Researcher: The target is 1,4-dihydroxy-2-naphthoyl-CoA hydrolase from Chlamydiia.

Target sequence: MFLLGIEAMSFIYERIIRVQDTDATGVLYFANQLQISLEAFEEFMRMSGFSLTQMVEQRNFLLPIVHSEADYFLPITIGERVEVALNFTRIGTTSFTYSTELKREGELIGTASIVHVVYCPKRKQSQPIPEKLKSIIYKGEEK

Starting nanobody, numbered sequentially along the chain: DVQLVESGGGLVQPGGSLRLSCAASESIPSTQNMAWYRQGPGEQRELVAVIKSRNKGAYADSVKGRFTISRDNAKNMVYLLMSNLRPEDTAVYYCNRIFHDPWGQGTQVTVSS

Computed backbone of the complex, before any changes:
């Protein structure tokens, strides 16, 4: 069940923890907290009308990740539903950062932060955030 | 062992504000998350707010928008500013590092008309 929170609030992505997401004890594997946070970003972009498929096909620019971090406060296990609240917390000229708060029934279980750079493969260097992408990111900006 | 002493609790009317303080016996590394927890009558202790040195605080939904966690590393202090208090915020409040023992005695917050 997806909840779209618009009360001047974060975009929320809902996710059920699956066996494939966990370590041998049935607890979410630490690296997959970053993967789930990236899922939230991709869903936000898709729902905002930005096609990652088209971006890849056109090869005008790419969005490599250059930094990530996560913090872990409570374990979460197979079958539990997590709500991932996503906000863009820094918007630079050629890069942007989004941060996620992961919650289970309103309890804070962890956080993540991911930095993307807008990269031009033709010139092999970073470039300014394209205006279409920038307008979408500002709609998700933390207030 | 780092000792943590909570203070600033009291009796307050609904809608009121309080500021809780947590004094640490020695400096806490900037990479260490500090947290406020609370435990209401007959309830399990729950995580309320978390802060790392340079980050914004993160909050449980039940308090987001009303509580603000902050940290002063120079003074070895962690704070919880509580506004628009409600009867369900009545609890003993504890300060600790994530996944650490032991717990302090806490500070009682009572919200009652």
């Amino acid at each position: 069940m997806f909840l779209l929170g618009i009360e001047a609030m974060s975009f929320i992505y809902e996710r059920i923890i699956r066996v494939q997401d966990t370590d041998a004890t049935g607890v979410l594997y630490f690296a997959n907290q970053l993967q789930i946070s990236l899922e939230a970003f991709e869903e936000f972009m898709r729902m905002s009308g930005f096609s990652l498929t088209q971006m890849v096909e056109q090869r005008n620019f790419l969005l490599p990740i250059v930094h990530s971090e996560a913090d872990y406060f409570l374990p979460i296990t197979i079958g539990e539903r997590v709500e991932v609240a996503l906000n863009f917390t820094r918007i630079g000229t050629t890069s942007f950062t989004y941060s996620t708060e992961l919650k289970r029934e309103g309890e804070l279980i962890g956080t993540a932060s991911i930095v993307h750079v807008v990269y031009c493969p033709k010139r092999k260097q970073s470039q300014p955030i394209p205006e279409k992408l920038k307008s979408i990111i500002y709609k998700g900006e933390e207030k | 062992d780092v000792q943590l002493v909570e203070s600033g609790g009291g009796l307050v009317q609904p809608g009121g504000s309080l500021r809780l303080s947590c004094a640490a016996s020695e400096s806490i590394p900037s990479t260490q998350n500090m947290a406020w927890y609370r435990q209401g009558p007959g309830e399990q202790r729950e995580l309320v707010a978390v802060i790392k040195s340079r980050n914004k605080g993160a909050y449980a939904d039940s308090v987001k928008g009303r509580f603000t966690i902050s940290r002063d590393n120079a003074k070895n202090m962690v704070y919880l500013l509580m506004s628009n208090l409600r009867p369900e915020d009545t609890a003993v409040y504890y300060c600790n590092r994530i996944f650490h023992d032991p717990w302090g005695q806490g500070t009682q917050v009572t919200v009652s008309s």

Modeller: Every structure and outcome here is a computational prediction, not an assay result.

Researcher: Is the N33M+A58I mutant a stronger or weaker binder than the starting design, our first template?

Modeller: Weaker, by prediction. In the template, the binder's Asn33 in CDR1 hydrogen-bonds to target Asp71 and rests against Phe73, while its Ala58 in CDR2 meets target Leu108. Methionine cannot replace that hydrogen bond, and isoleucine needs more room than alanine. The mutant has no reliable modelled pose, and either edit could be responsible.

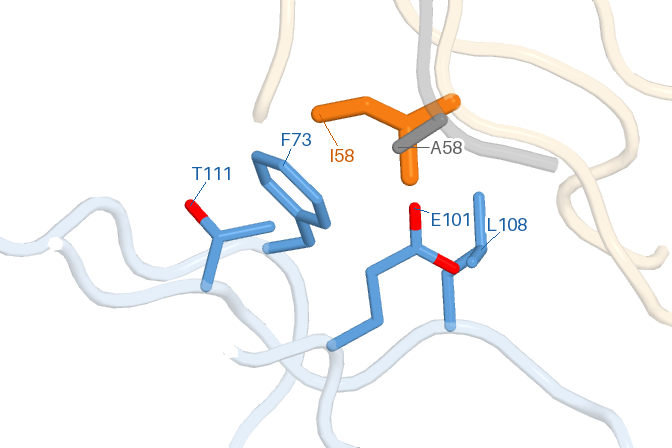
A58I near target Phe73, Glu101, Leu108 and Thr111, with the old side chain gray, the new one orange and target residues blue. These views use one predicted model apiece and draw its polar contacts as dashes; the text follows the consensus of the predictions, so the two can differ.

Researcher: Would N33M+V50W bind any differently from the template?

Modeller: Yes, it is predicted to bind far more weakly. The binder's Val50 in CDR2 lies against the same target ring as Asn33, Phe73. Enlarging both may crowd that ring, though the mutant's placement is too uncertain to show a clash.

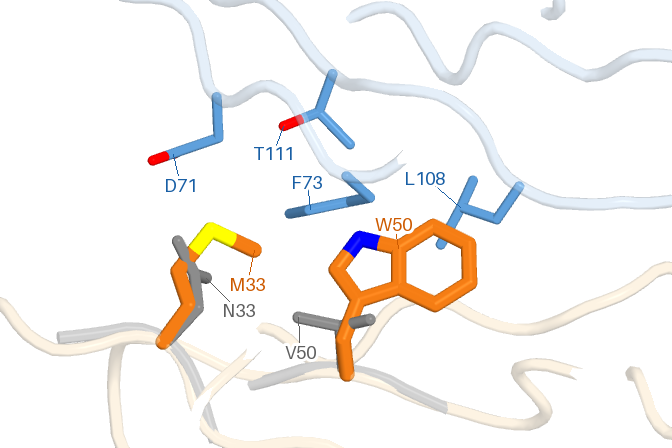
V50W and N33M, overlaid on the template's pose, with target Asp71, Phe73, Leu108 and Thr111.

Researcher: Is binding impaired by K56R?

Modeller: No, predicted binding is preserved. The binder's Lys56 in CDR2 only grazes target Glu142, whereas arginine forms a salt bridge with it, and binder Ala58 gains contact with target Glu101. These additions bring no clear benefit, perhaps because an exposed charge pair competes with water. The template stays.

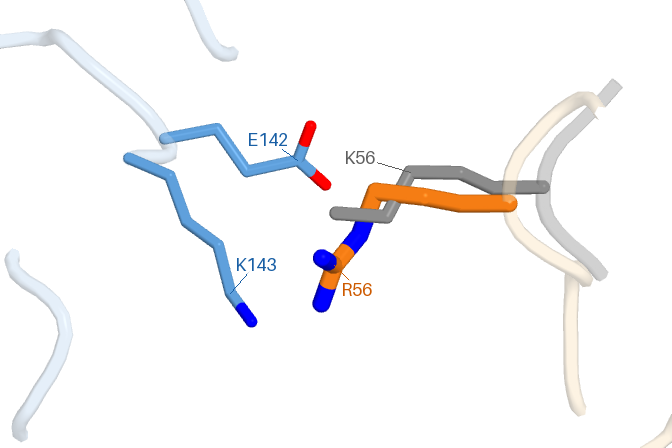
K56R beside target Glu142 and Lys143.

Researcher: Suppose N33K+V50L+I98L+F99W goes in. What happens to binding?

Modeller: Predicted binding drops sharply, and no convincing pose emerges. All four original binder residues touch target Phe73, with Ile98 and Phe99 reaching it from CDR3. Reshaping them together plausibly spoils the fit around the ring, even though three remain hydrophobic.

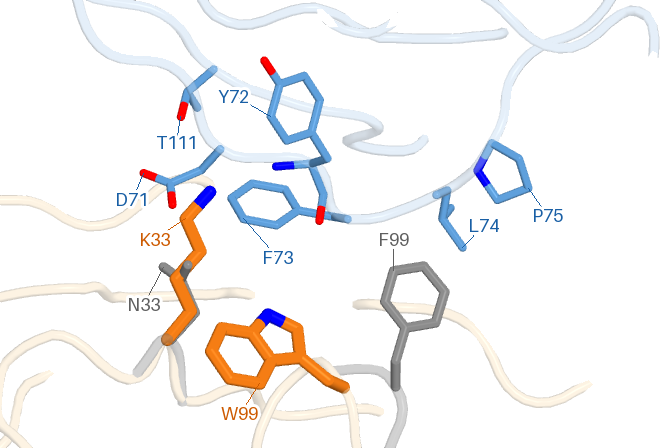
F99W and N33K, overlaid on the template's pose, with target Asp71, Tyr72, Phe73, Leu74, Pro75 and Thr111.

Researcher: Does N33S+G57E+Y59F+F99T make the binder stick better?

Modeller: No, it makes predicted binding much worse, with no dependable pose. Serine and threonine offer less surface to target Phe73. The binder's Gly57 in CDR2 just brushes target Glu101, so a glutamate there could be repelled. Binder Tyr59, also in CDR2, has a backbone hydrogen bond to target Lys103, which phenylalanine could in principle keep. The effects cannot be separated.

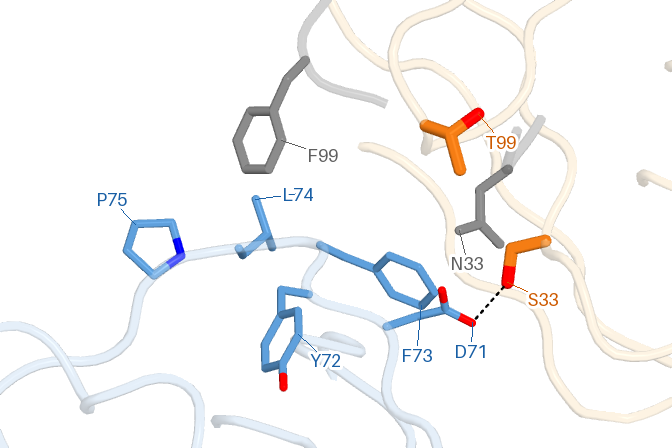
N33S and F99T near target Asp71, Tyr72, Phe73, Leu74 and Pro75.

Researcher: Does N33Y help or hurt?

Modeller: It hurts predicted binding, and here a single edit is responsible. The binder's asparagine fits against target Asp71 and Phe73, but with tyrosine the complex cannot be placed with confidence. I infer that a large ring is hard to accommodate there.

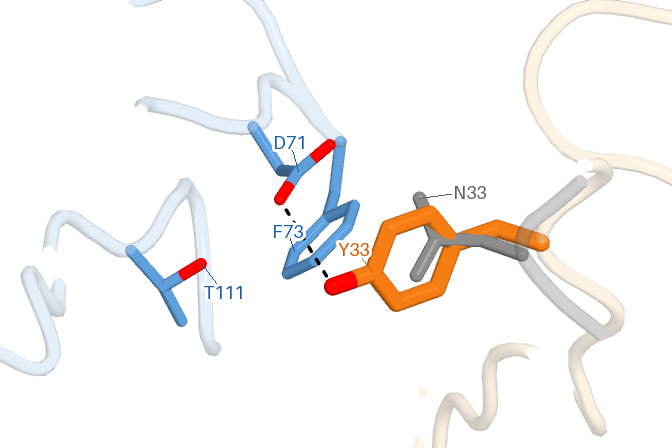
N33Y with target Asp71, Phe73 and Thr111.

Researcher: Is N33H+K52N+Y59W+I98R stronger or weaker than the template?

Modeller: Far weaker in the prediction. It removes the salt bridge from binder Lys52 in CDR2 to target Asp71, puts a charge where binder Ile98 meets target Phe73, and enlarges binder residues 33 and 59. Without a trustworthy pose, I cannot tell which matters most.

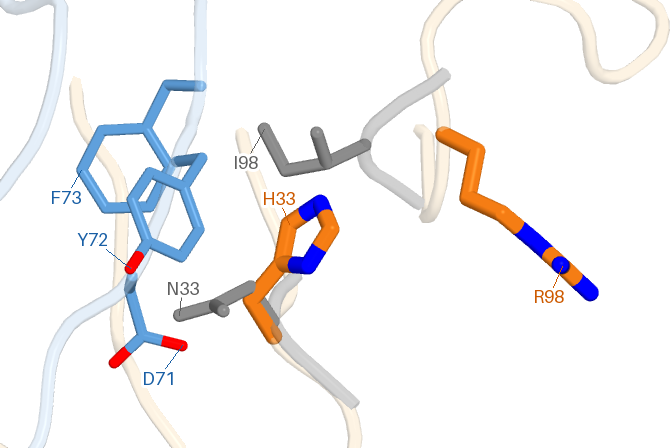
N33H and I98R, overlaid on the template's pose, with target Asp71, Tyr72 and Phe73.

Researcher: Would K52M change how the binder holds the target?

Modeller: Yes, it is predicted to bind more strongly. The salt bridge to target Asp71 goes, but methionine nestles against Asp71, Phe73 and Thr111, and the binder's Arg54 in CDR2 gains a salt bridge to target Glu69. An uncharged, flexible chain seems to suit this spot beside the ring better than lysine. This mutant becomes the template.

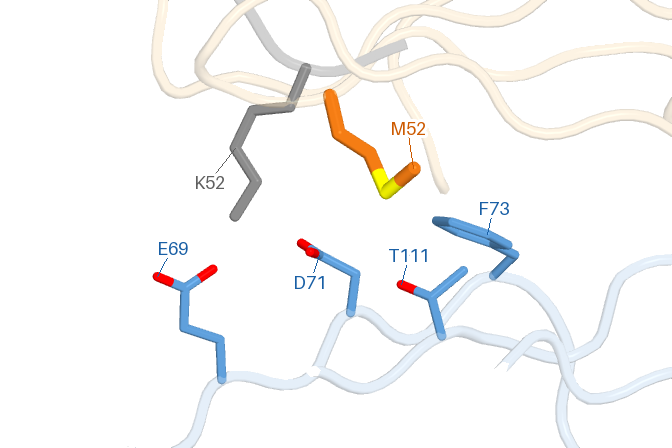
K52M among target Glu69, Asp71, Phe73 and Thr111.

Researcher: Does R54L+F99Y impair binding?

Modeller: Yes, predicted binding is impaired. Leucine at binder position 54 gives up the salt bridge to target Glu69 and finds no lasting partner. In this template, binder Phe99 covers target Phe73, Leu74 and Pro75, while tyrosine keeps only Phe73. Either loss could contribute.

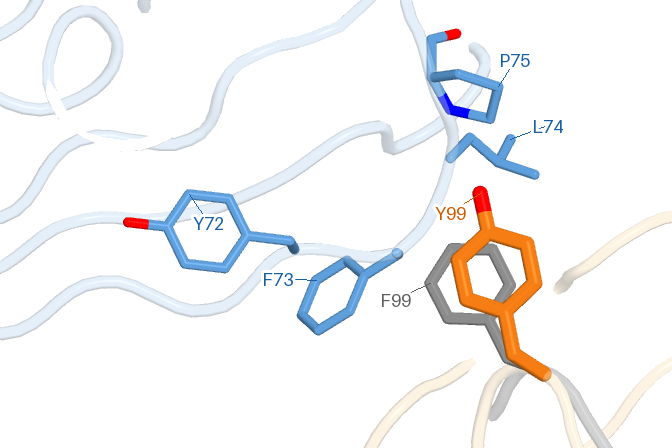
F99Y beside target Tyr72, Phe73, Leu74 and Pro75.

Researcher: What happens if N33R is introduced?

Modeller: Predicted binding falls steeply. The binder's Asn33 hydrogen-bonds to target Asp71, so arginine might look like a natural partner for that acid, yet no credible pose results. As with tyrosine, the side chain may be too large for the space.

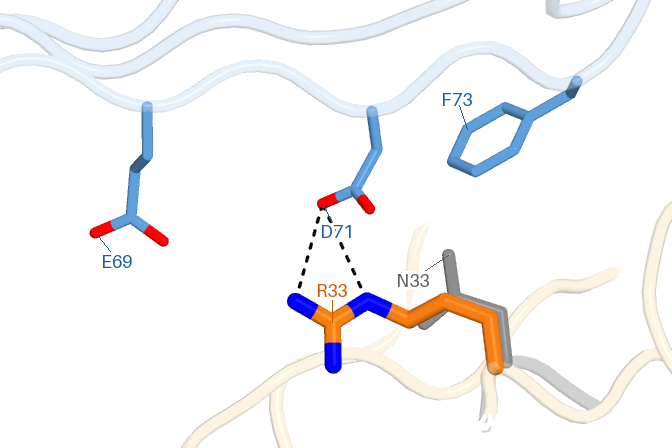
N33R near target Glu69, Asp71 and Phe73.

Researcher: Does M52D+A58G+Y59Q+F99W give a better grip on the target?

Modeller: No, predicted binding is much worse, and the pose is unresolved. Aspartate replaces the packing of binder Met52 with a negative charge near target Asp71, a likely repulsion. Glycine removes the methyl that meets target Leu108. The edits also alter the binder residues facing target Lys103 and the Phe73 loop, so no single cause stands out.

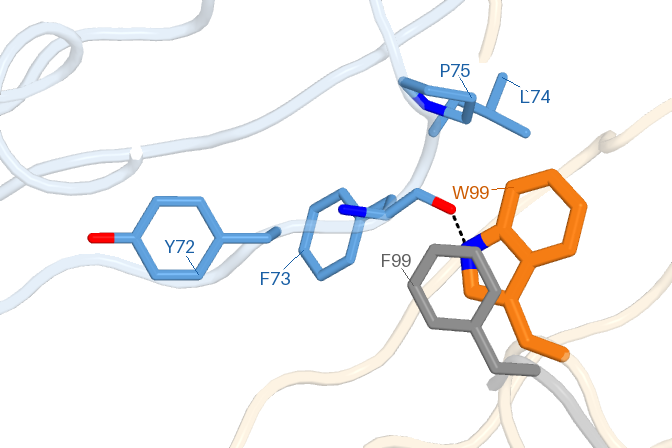
F99W with target Tyr72, Phe73, Leu74 and Pro75.

Researcher: Does S53R+I98V help or hurt?

Modeller: It helps, according to the prediction. The binder's Ser53 in CDR2 has no consistent partner, but arginine forms salt bridges with both target Glu69 and Asp71. The smaller Val98 still touches target Phe73. Binder Phe99 also reaches target Tyr72, and framework Leu47 gains a backbone hydrogen bond to target Glu107. The new charge pairing is an appealing explanation, though valine may contribute. Both edits enter the template.

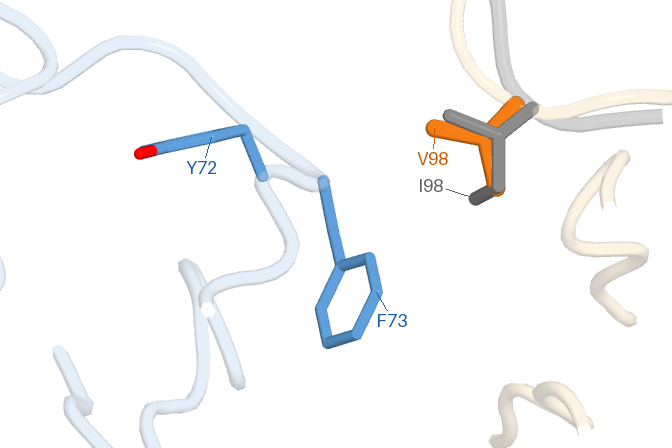
I98V next to target Tyr72 and Phe73.

Researcher: Is V50T+A58P+Y59T+F99I a stronger or weaker binder?

Modeller: It is expected to be far weaker, and it finds no well-defined pose. Threonine at binder position 50 brings a hydroxyl against target Phe73, and isoleucine replaces the ring that spans target Tyr72 to Pro75. Proline at binder position 58 could also distort the backbone beside residue 59's hydrogen bond to target Lys103. These remain possibilities.

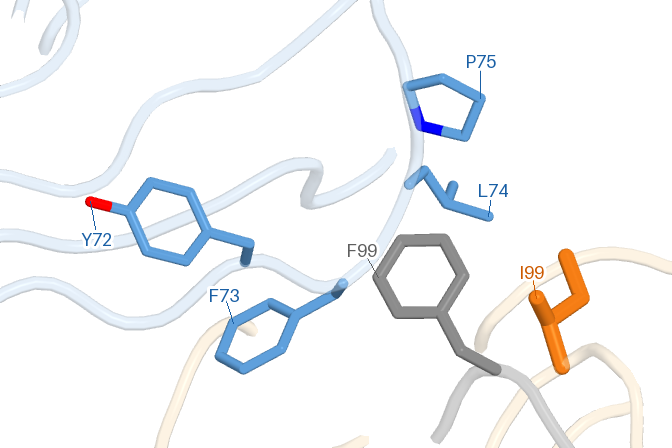
F99I, overlaid on the template's pose, with target Tyr72, Phe73, Leu74 and Pro75.

Researcher: Would Y59F+F99Y bind any differently?

Modeller: Yes, more weakly in the model. Binder Phe59 keeps the backbone hydrogen bond to target Lys103. Binder Tyr99 again touches only target Phe73, losing Tyr72, Leu74 and Pro75. Both mutants with F99Y show this narrowing and fare worse, which casts suspicion on it, although it never appears alone.

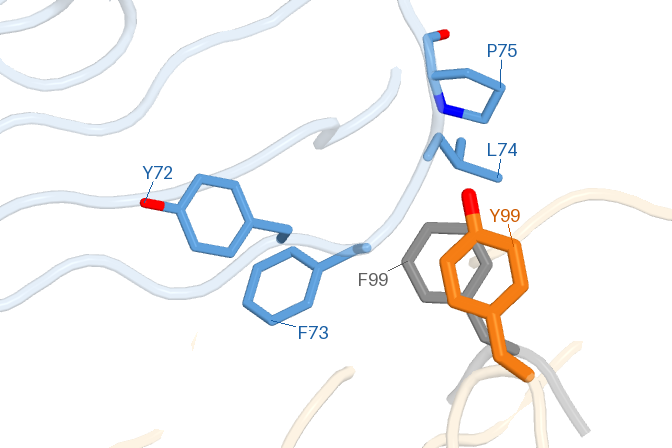
F99Y near target Tyr72, Phe73, Leu74 and Pro75.

Researcher: Is binding impaired by M52T+V98I?

Modeller: Yes, the prediction has it impaired. Binder Met52 lies against target Asp71, Phe73 and Thr111, whereas the shorter threonine only skims the first two. The restored Ile98 still meets target Phe73, but the binder loses its Leu47 bond to Glu107 and its Phe99 contact with Tyr72. Reduced reach at position 52 is a plausible cause, though not an isolated one.

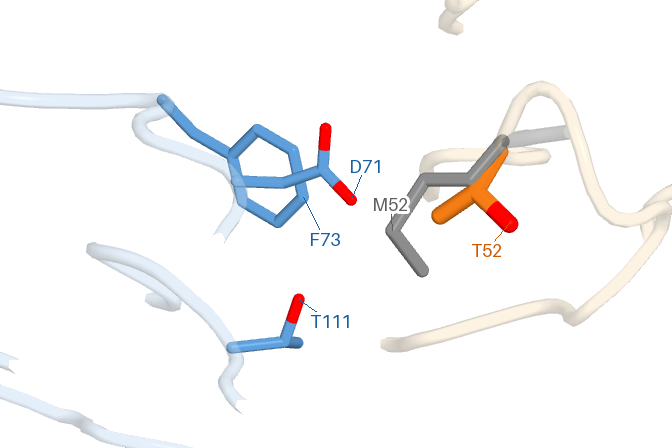
M52T with target Asp71, Phe73 and Thr111.

Researcher: Suppose the template takes T31S+N33V+K56R+F99N. What happens?

Modeller: Predicted binding increases. Binder Val33 trades the hydrogen bond to target Asp71 for close packing with Asp71 and Phe73. Binder Asn99 gives up phenylalanine's broad contact and hydrogen-bonds to the backbone of target Tyr72. Binder Arg56 pairs with target Glu142, as it did earlier without clear gain, and position 31 in CDR1 has no persistent contact before or after.

Elsewhere, binder Ala58 gains target Glu101, while the Leu47 bond to target Glu107 and the Met52 contact with target Asp71 disappear. The gain belongs to the combination, and all four edits are carried forward.

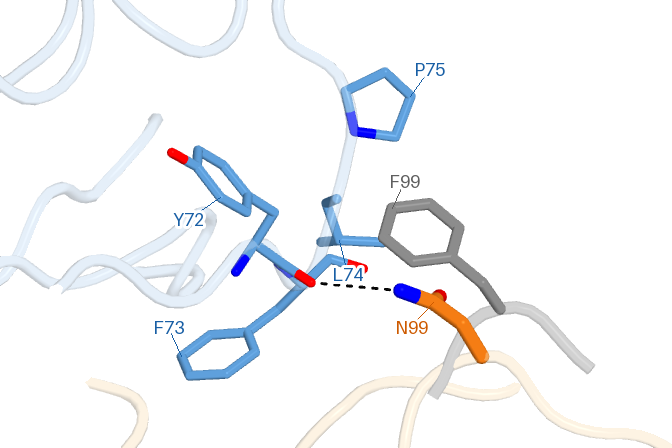
F99N beside target Tyr72, Phe73, Leu74 and Pro75.

Researcher: Does the reversion V33N make the binder stick better?

Modeller: No, it makes predicted binding far worse. Removing the binder's valine from against target Asp71 and Phe73 leaves no reliable pose. Earlier templates tolerate asparagine, so the need for valine depends on context. Perhaps, with binder Phe99 gone, its nonpolar contact with target Phe73 matters more.

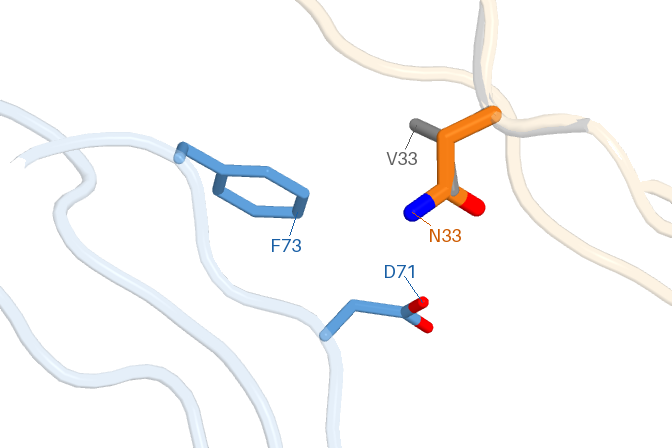
V33N, overlaid on the template's pose, with target Asp71 and Phe73.

Researcher: Does V33N+R53D+R54V+Y59E help or hurt?

Modeller: It hurts predicted binding badly, and the placement is uncertain. The binder loses both arginines that pair with target Glu69, and its Asp53 would face the acids Glu69 and Asp71. Glutamate also replaces the tyrosine whose backbone bonds to target Lys103. However, V33N alone causes a large drop, so this says little about the other edits.

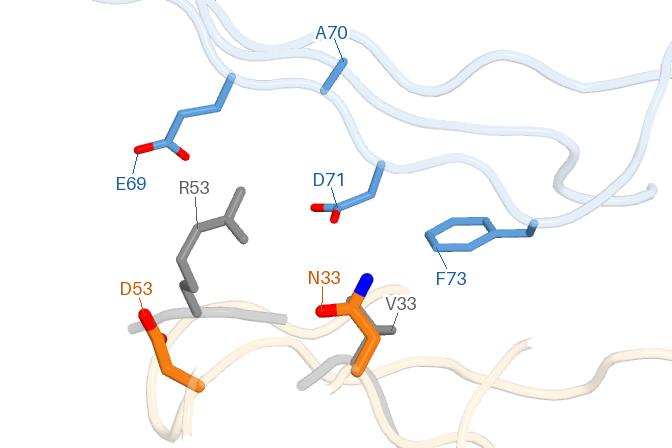
V33N and R53D, overlaid on the template's pose, with target Glu69, Ala70, Asp71 and Phe73.

Researcher: Which design comes out best overall?

Modeller: The one carrying T31S+N33V+K52M+S53R+K56R+I98V+F99N. It is predicted to bind far better than the start, with moderate confidence in its interface.

Final sequence: DVQLVESGGGLVQPGGSLRLSCAASESIPSSQVMAWYRQGPGEQRELVAVIMRRNRGAYADSVKGRFTISRDNAKNMVYLLMSNLRPEDTAVYYCNRVNHDPWGQGTQVTVSS

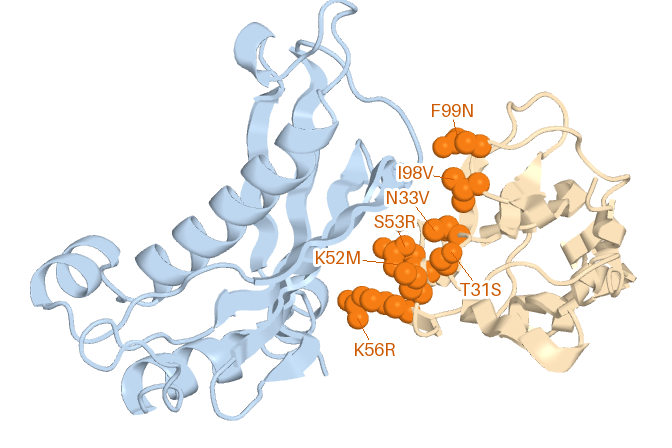
The whole final complex, with the target pale blue, the binder pale orange and side chains that differ from the start as orange spheres.

Researcher: What does this target want from a binder?

Modeller: The predictions favor a nonpolar cradle for target Phe73, built from binder Val33, Leu47, Val50, Met52 and Val98. Position 33 does best compact and hydrophobic in the final setting, and position 52 long and uncharged. At position 99, phenylalanine can spread over the target loop, or, alongside Val33, asparagine can bond to the backbone of target Tyr72.

Around that core, they favor positive side chains facing the target's acids: Arg53 for Glu69 and Asp71, and Arg54 for Glu69. Binder Arg56 reaches target Glu142 but makes little difference alone. The best design also keeps Ala58 against target Glu101 and Leu108, and the backbone bond from Tyr59 to target Lys103. Its framework Asp61 engages target Lys103 and Gly106, and its Lys64 pairs with target Glu101, though both also sit near like charges and neither is varied.

The predictions argue against tyrosine or arginine at binder position 33, or asparagine there in the final design. More tentatively, since these come only in combinations, they disfavor tyrosine at 99, short polar residues at 52, acids facing the target's acids, and extra bulk around target Phe73.